A glutamate on a helix near the C-terminus stands at the centre of the site examined here, on a putative SET domain-containing protein from leotiomyceta. The binder is a nanobody, numbered sequentially along its chain. Every structure and binding change described is a computer prediction, with nothing measured in the laboratory.

Target sequence: MRAVYWSINRSWEAYIEGSVGPSDFMRTPFGAAYQIVTIEGKGRGIIASRDIAAGEVVLRETPVLVAPIDSSNFLLFLLLPQKAIEAVPLLHNAHPQERPFSLRQDIPLHRLLDIFSGIMSTNSFGVTATNCQIGILLLTGSLFNHSDTPNVARTWDAEKEQEIFVSLRDIKKGEELVHDYVPGVQGRTRREKLKQYGI

Starting nanobody: QVQLVQSGGGLVQAGGSLRLSCAASVRFYFIPIMGWYRQAPGKQRELVADISSSGDTEYADSGKGRFTISRDNAKNTVYLQMNRLKPEDTAVYYCHAEYGKFFPGEAWGQGTQVTVSS

In silico complex, binder last:
């Protein structure tokens, strides 16, 4: 079983700690090729902050959660550090709960697991590591929207244990950066898998 | 690995009805497609019906109008209601699932004999 770990960039950490508000959460790191924005009808998204050359790395990110693909993934949330438990619910959940929740200590365990399961279903991706297939959850990387005609692709760096987002073509400043959530999948199966992401 | 547990089947007179059930061994796996195939002696295995996790159905012509497929996503269980059965429906019926969110997986049940007597 792979050990659970997380890494949170400074903007996410400050937001979780309450030292910055939601608008500060959307700040782009200095010099980044991307900018986090609100896109009408899509919620949050990512656009090019400048012209980007084909093959350029746009984002390199350590996942907040790395877990085996198998059926036990959601139980690993019990092992997350407190900051990770607080950060994950900030992600979109296409499988909404019938009742609102608070991250106060009185949340029943089954409710918390249902919430995290929905967030994993909406935001996680599979990657092929050196020795196994794993599921990853990203914070910033989860803000890229899906497209059937992507301009960005994901690649796993097994040595650094990071996901790399690489441009597939020249991209102009202001264009939305989008990737295929389910590459290599076609037909009815593709449609069903995309529904897990809310698409 | 996902295992499929089938129930139902048996011997029935022509014109009768049977209901087949098939449950996946784990309830929290994503299973985009579940369905039923059948194989009569000396023939190739053929689709009978399938249903997606969103409820989209497909039926083979041989059972259209007589067979109804349904699915309980909370239990990862698929059902086949077979009405107005004919001797030509005699076959071994196999549950089938495509599963997995990120990487493809496939499972088959062990088969259930359905025999329709004249």
């Amino acid at each position: 079983m792979r050990a659970v770990y997380w890494s949170i960039n400074r903007s996410w950490e400050a937001y979780i700690e309450g030292s910055v508000g939601p608008s500060d959460f959307m700040r782009t790191p200095f010099g980044a090729a991307y900018q986090i924005v609100t896109i009408e009808g899509k919620g949050r998204g990512i656009i090019a902050s400048r012209d980007i050359a084909a093959g350029e790395v746009v984002l390199r990110e350590t996942p907040v959660l790395v877990a085996p693909i198998d059926s036990s993934n959601f139980l690993l949330f019990l092992l997350l550090p407190q900051k990770a438990i607080e950060a994950v619910p900030l992600l979109h959940n296409a499988h909404p709960q019938e009742r609102p929740f608070s991250l106060r200590q009185d949340i029943p365990l089954h409710r918390l697991l249902d919430i995290f399961s929905g967030i994993m279903s909406t935001n996680s991706f599979g990657v092929t590591a050196t020795n196994c297939q794993i599921g990853i959850l990203l914070l910033t990387g989860s803000l890229f929207n899906h497209s059937d005609t992507p301009n960005v692709a994901r690649t796993w760096d097994a040595e650094k244990e990071q996901e790399i987002f690489v441009s597939l073509r020249d991209i102009k400043k202001g264009e939305e950066l989008v990737h295929d959530y389910v590459p290599g999948v076609q037909g009815r199966t593709r449609r069903e898998k995309l529904k897990q992401y809310g698409i | 690995q996902v295992q499929l547990v089938q129930s139902g089947g048996g011997l029935v007179q022509a014109g009768g009805s049977l209901r087949l059930s098939c449950a996946a061994s784990v309830r929290f796996y994503f299973i985009p497609i579940m369905g039923w195939y059948r194989q009569a002696p000396g023939k190739q295995r053929e689709l009978v019906a399938d249903i997606s996790s969103s409820g989209d159905t497909e039926y083979a012509d041989s059972g259209k109008g007589r067979f109804t497929i349904s699915r309980d996503n909370a239990k990862n269980t698929v059902y086949l209601q077979m009405n107005r059965l004919k001797p030509e429906d005699t076959a071994v019926y196999y549950c089938h699932a495509e599963y997995g969110k990120f990487f493809p997986g496939e499972a088959w049940g062990q088969g259930t004999q359905v025999t329709v007597s004249s």

That glutamate, target E192, accepts hydrogen bonds from S52, S53 and S54 in the binder's CDR2. Binder D50 and E58 form salt bridges with target R188 on the same helix, and F30 in CDR1 rests farther along it. In CDR3, F102 and F103 cover a neighbouring patch around target I69 and G126.

The first candidate carries F28S in CDR1, and the model suggests that it leaves affinity for the target higher than before. The phenylalanine only grazes target S71 and S72, and the serine keeps a light touch on S72. A large nonpolar ring may be of little use beside this polar loop. F28S enters the running best.

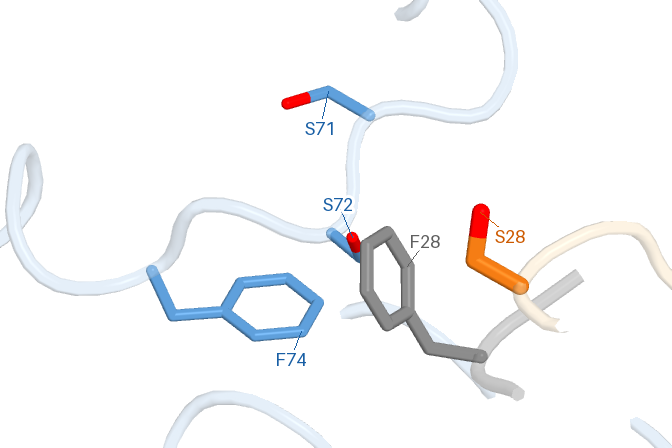
F28S beside target S71, S72 and F74, with the old side chain gray, the new one orange and target residues blue. Only one of the repeated predictions is pictured each time, with dashes for its possible hydrogen bonds; the text goes by what most predictions agree on, which may be fewer bonds.

F30S with S53P — predicted call: much worse. The model cannot place this candidate reliably. The substitutions remove the ring lying on target E192, K193 and Q196 and a hydroxyl bonded to E192. Either loss could matter, and neither is kept.

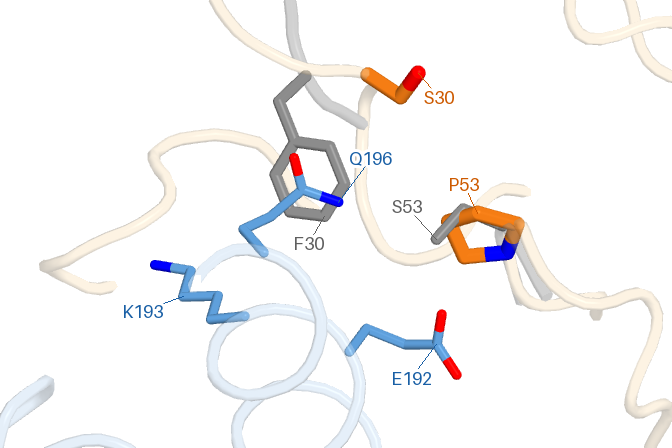
F30S and S53P overlaid on the earlier pose, with target E192, K193 and Q196.

Put simply, E58K with G100F is predicted to make the binder hold the target more tightly. In CDR2, K58 replaces a salt bridge to target R188 with a like charge, normally a penalty. In CDR3, F100 lies against target K193, which glycine hardly reaches. Binder F102 gains target M120 and G135, while binder K101 moves its hydrogen bond from the backbone of target S121 to that of S71. The added packing may outweigh the repulsion, although the two substitutions cannot be separated. Both carry forward.

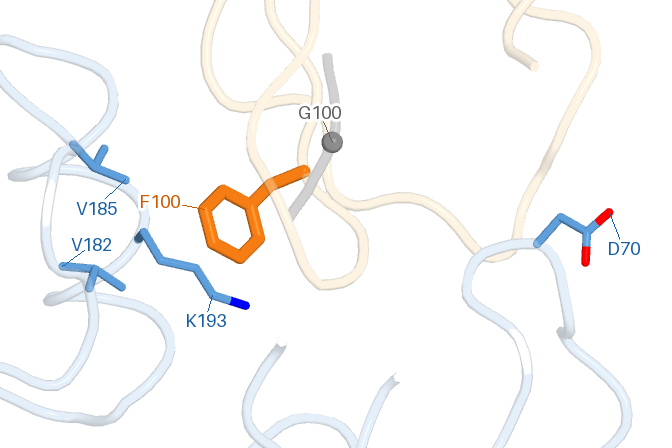
G100F with target D70, V182, V185 and K193.

If D50A goes ahead, the running best is expected to remain by far the better binder. Alanine cannot form the CDR2 salt bridge to target R188, and no dependable binding mode emerges. With E58 already replaced, D50 probably supplies the charge partner that this arginine needs.

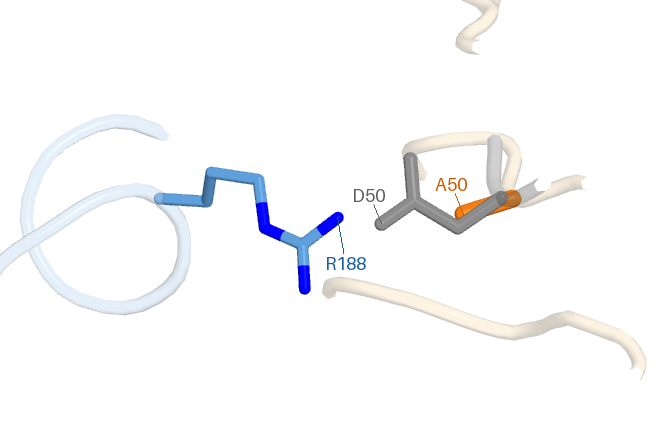
D50A with target R188.

Owing to F30W and F103W together, the modelled complex weakens sharply and loses any trustworthy arrangement. The original rings fit against the target helix and against target I69, G126, V127 and Q133, respectively. Tryptophan may be too bulky at one or both positions, and the phenylalanines stay.

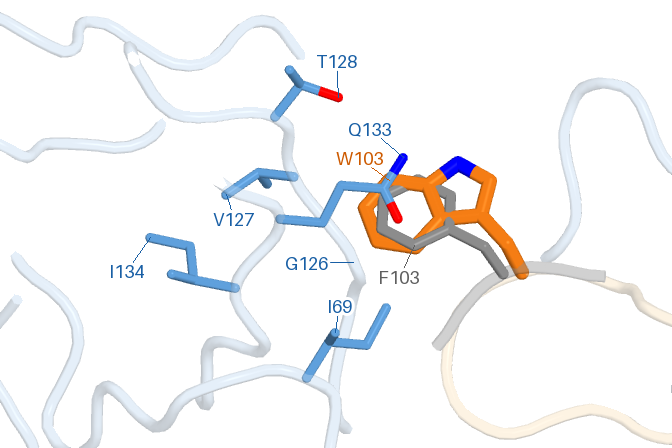
F103W with target I69, G126, V127, T128, Q133 and I134.

With K101H in CDR3, the model puts affinity much higher than before. Histidine keeps the hydrogen bond to the backbone of target S71 and gives up lysine's packing on I69. These contacts do not explain so large a gain, though a shorter, stiffer side chain might hold the bond at less cost in flexibility. H101 joins the running best.

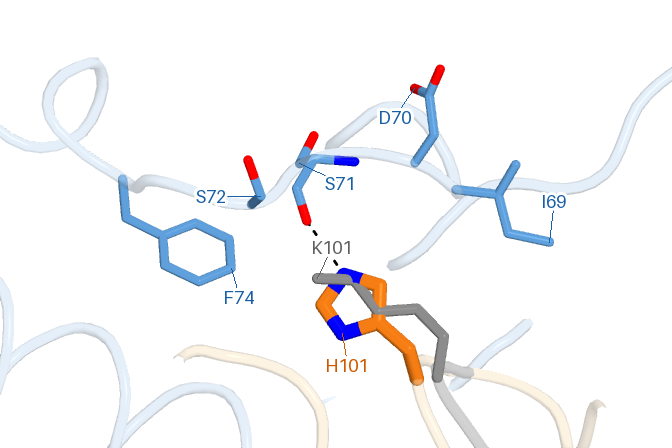
K101H with target I69, D70, S71, S72 and F74.

F102L — computed call: much worse. Leucine still meets target I69 and S124 and picks up G126, but loses M120 and G135. Neighbouring binder H101 also loses its bond to target S71. Hydrophobicity alone appears insufficient where the flat ring has a longer reach, so F102 remains.

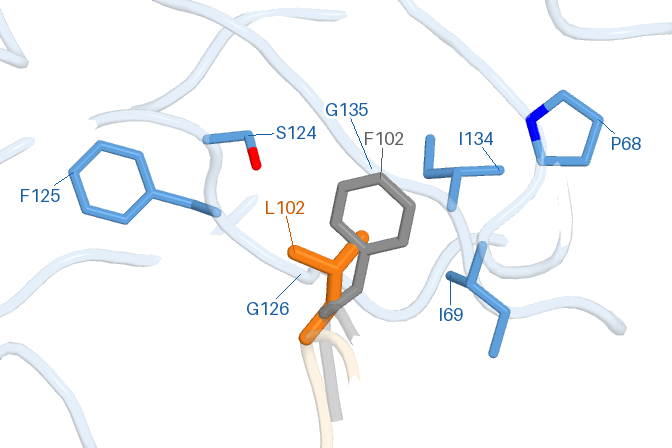
F102L with target P68, I69, S124, F125, G126, I134 and G135.

In short, F30D is expected to make the binder grip the target less tightly. A backbone hydrogen bond to target Q196 replaces the ring's packing on E192, K193 and Q196, and binder H101 again loses its bond. Aspartate offers little surface for the nonpolar stems of these long side chains, which likely accounts for the decline. It is dropped.

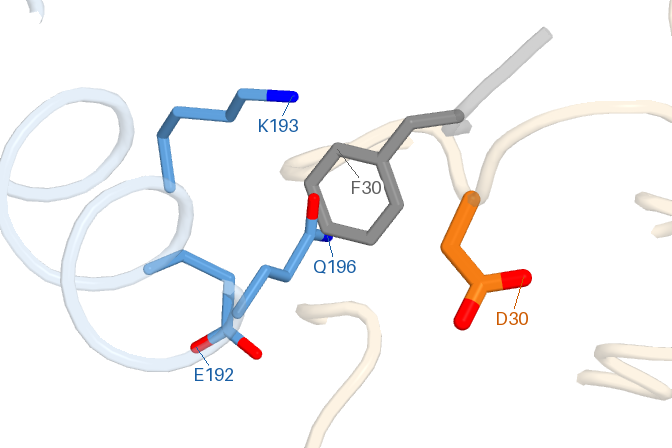
F30D with target E192, K193 and Q196.

If R27T is introduced, the prediction is that it roughly matches the running best. Neither side chain at this CDR1 position makes lasting contact with the target, consistent with the neutral result. R27 is retained.

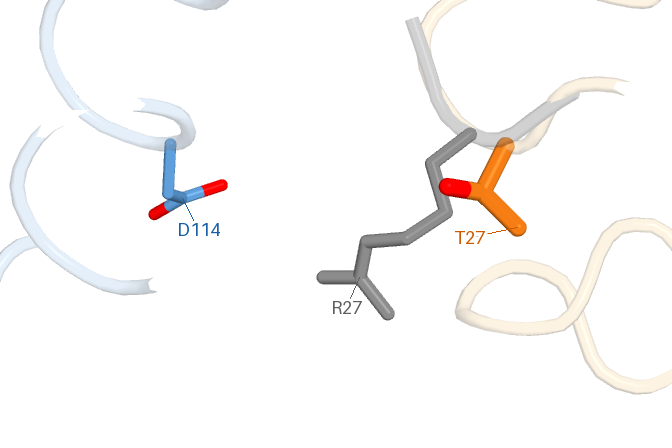
R27T with target D114.

With S52N and P104I, the predicted complex weakens. Asparagine preserves the hydrogen bond and packing with target E192, while isoleucine keeps proline's contact with target V185 and adds T189. The contacts offer no clear explanation. Losing proline's restraint on CDR3 is one possibility, and the pair is set aside.

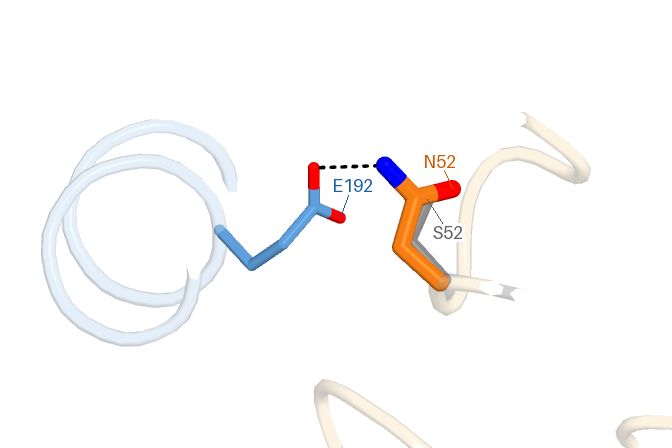
S52N with target E192.

The model suggests that F30V lowers affinity. Like aspartate, valine makes a backbone hydrogen bond to target Q196 without reproducing the ring's packing. Binder S53 gains a bond to Q196, but binder S54 and H101 lose theirs to target K195 and S71. A small nonpolar group seems unable to span this helix surface, and F30 stays.

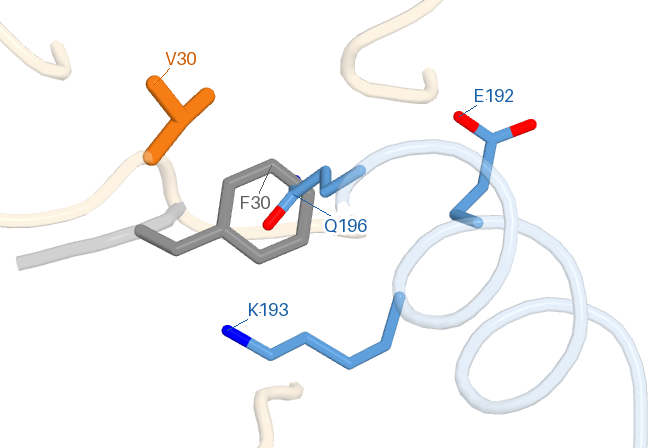
F30V with target E192, K193 and Q196.

I33R with E98H — modelled call: much worse, with no credible docking. In the running best, I33 of CDR1 leans on target R188, and E98 of CDR3 hydrogen-bonds to target T189. Placing arginine beside R188 and removing an acid could both disfavour this basic region. The individual effects are unresolved, and both substitutions are discarded.

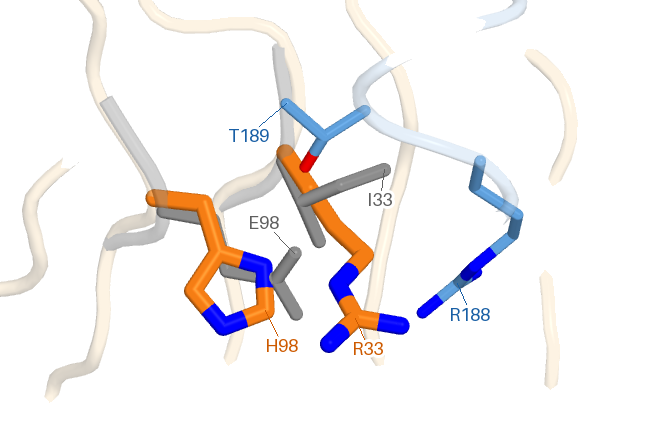
I33R and E98H overlaid on the earlier pose, with target R188 and T189.

Put plainly, S28T is predicted to loosen the binder's hold greatly, leaving its placement uncertain. Serine now sits against target S72, and threonine adds only a methyl group. That contact does not explain the size of the loss, especially as the much larger phenylalanine docks in the starting design. Branching next to the backbone may disturb CDR1, and S28 is kept.

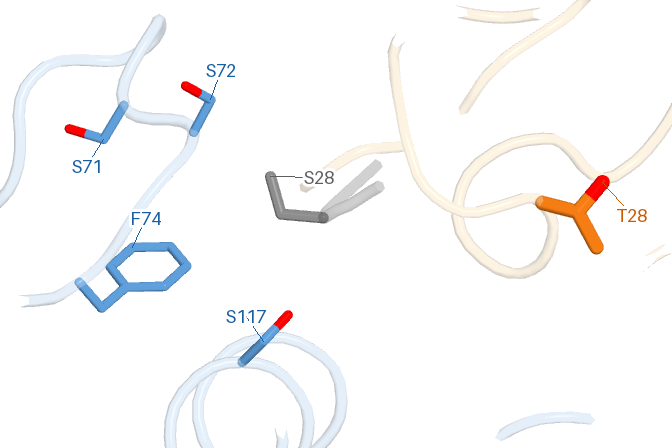
S28T overlaid on the earlier pose, with target S71, S72, F74 and S117.

Should Y29F and F30L go ahead, the running best is still the better binder by prediction. Position 29 loses its faint contact with the target loop from I69 to S72. L30 packs on and hydrogen-bonds to target Q196 but misses E192 and K193. This resembles the other smaller replacements of F30, although Y29F may contribute. Neither carries forward.

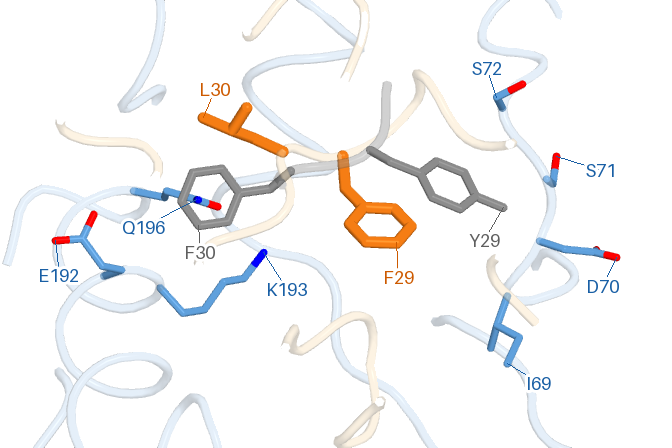
F30L and Y29F with target I69, D70, S71, S72, E192, K193 and Q196.

As a result of F100A and F103L, the computed complex weakens greatly. A100 still touches target K193 and adds a backbone hydrogen bond there, but loses the ring's contact with V182. L103 retains target G126 and Q133 while losing I69 and V127, and the bond from binder H101 to target S71 disappears. The smaller pair probably leaves the CDR3 interface underfilled, so both rings remain.

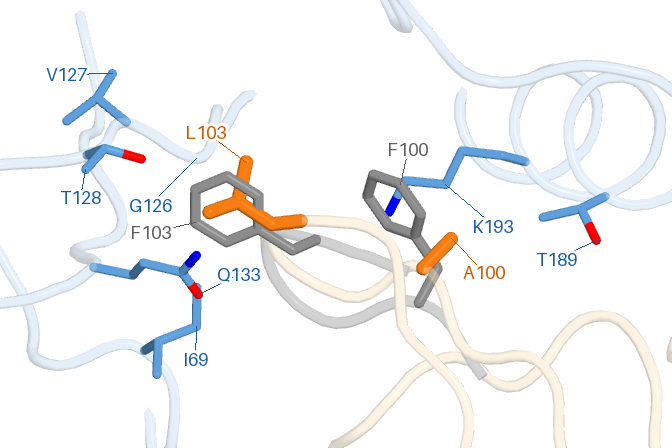
F103L and F100A with target I69, G126, V127, T128, Q133, T189 and K193.

For S54L in CDR2, the model indicates much lower affinity. The backbone hydrogen bond to target E192 survives, but the hydroxyl's bonds to E192 and K195 give way to nonpolar packing. Covering two charged groups without bonding to them is a plausible cost, and S54 is retained.

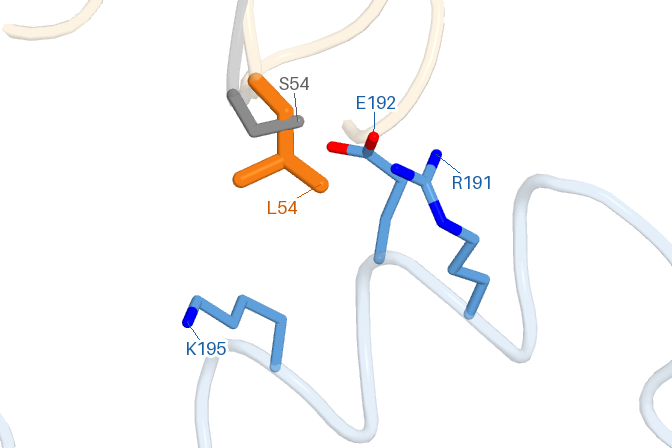
S54L with target R191, E192 and K195.

The best design overall combines F28S, E58K, G100F and K101H. It has a confidently modelled interface and is predicted to bind much better than the starting nanobody.

Final nanobody: QVQLVQSGGGLVQAGGSLRLSCAASVRSYFIPIMGWYRQAPGKQRELVADISSSGDTKYADSGKGRFTISRDNAKNTVYLQMNRLKPEDTAVYYCHAEYFHFFPGEAWGQGTQVTVSS

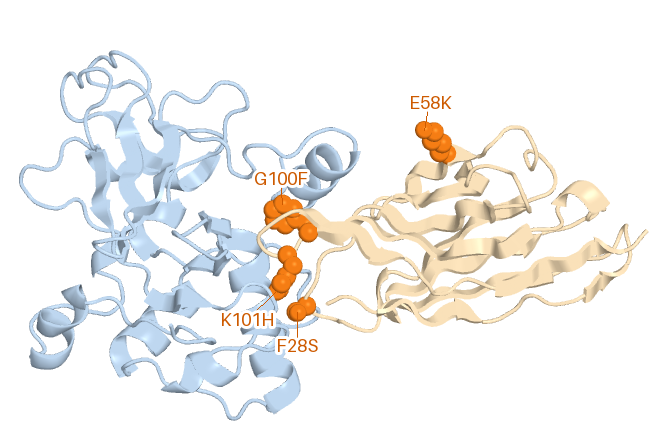
The final complex, with the target pale blue, the binder pale orange and side chains that differ from the start as orange spheres.

Along the target helix, the predictions favor an acid at binder position 50 opposite target R188, a small hydroxyl at 54 between target E192 and K195, and phenylalanine at 30 across target E192, K193 and Q196. Binder S52, S53, I33 and E98 complete this face, although they are tested only in pairs of substitutions.

In CDR3, the predictions favor histidine over lysine at 101, bonded to the backbone of target S71, and phenylalanine at 102, reaching target I69, M120, S124 and G135. Phenylalanines at 100 and 103 extend the packing to target V182 and V127, again with support only from paired substitutions. At the edge of the site, serine is preferred at binder position 28, while 27 tolerates threonine. The changes to avoid are shrinking the interface rings, removing the remaining acid opposite R188, branching the side chain at 28, and replacing the hydroxyl at 54 with nonpolar bulk.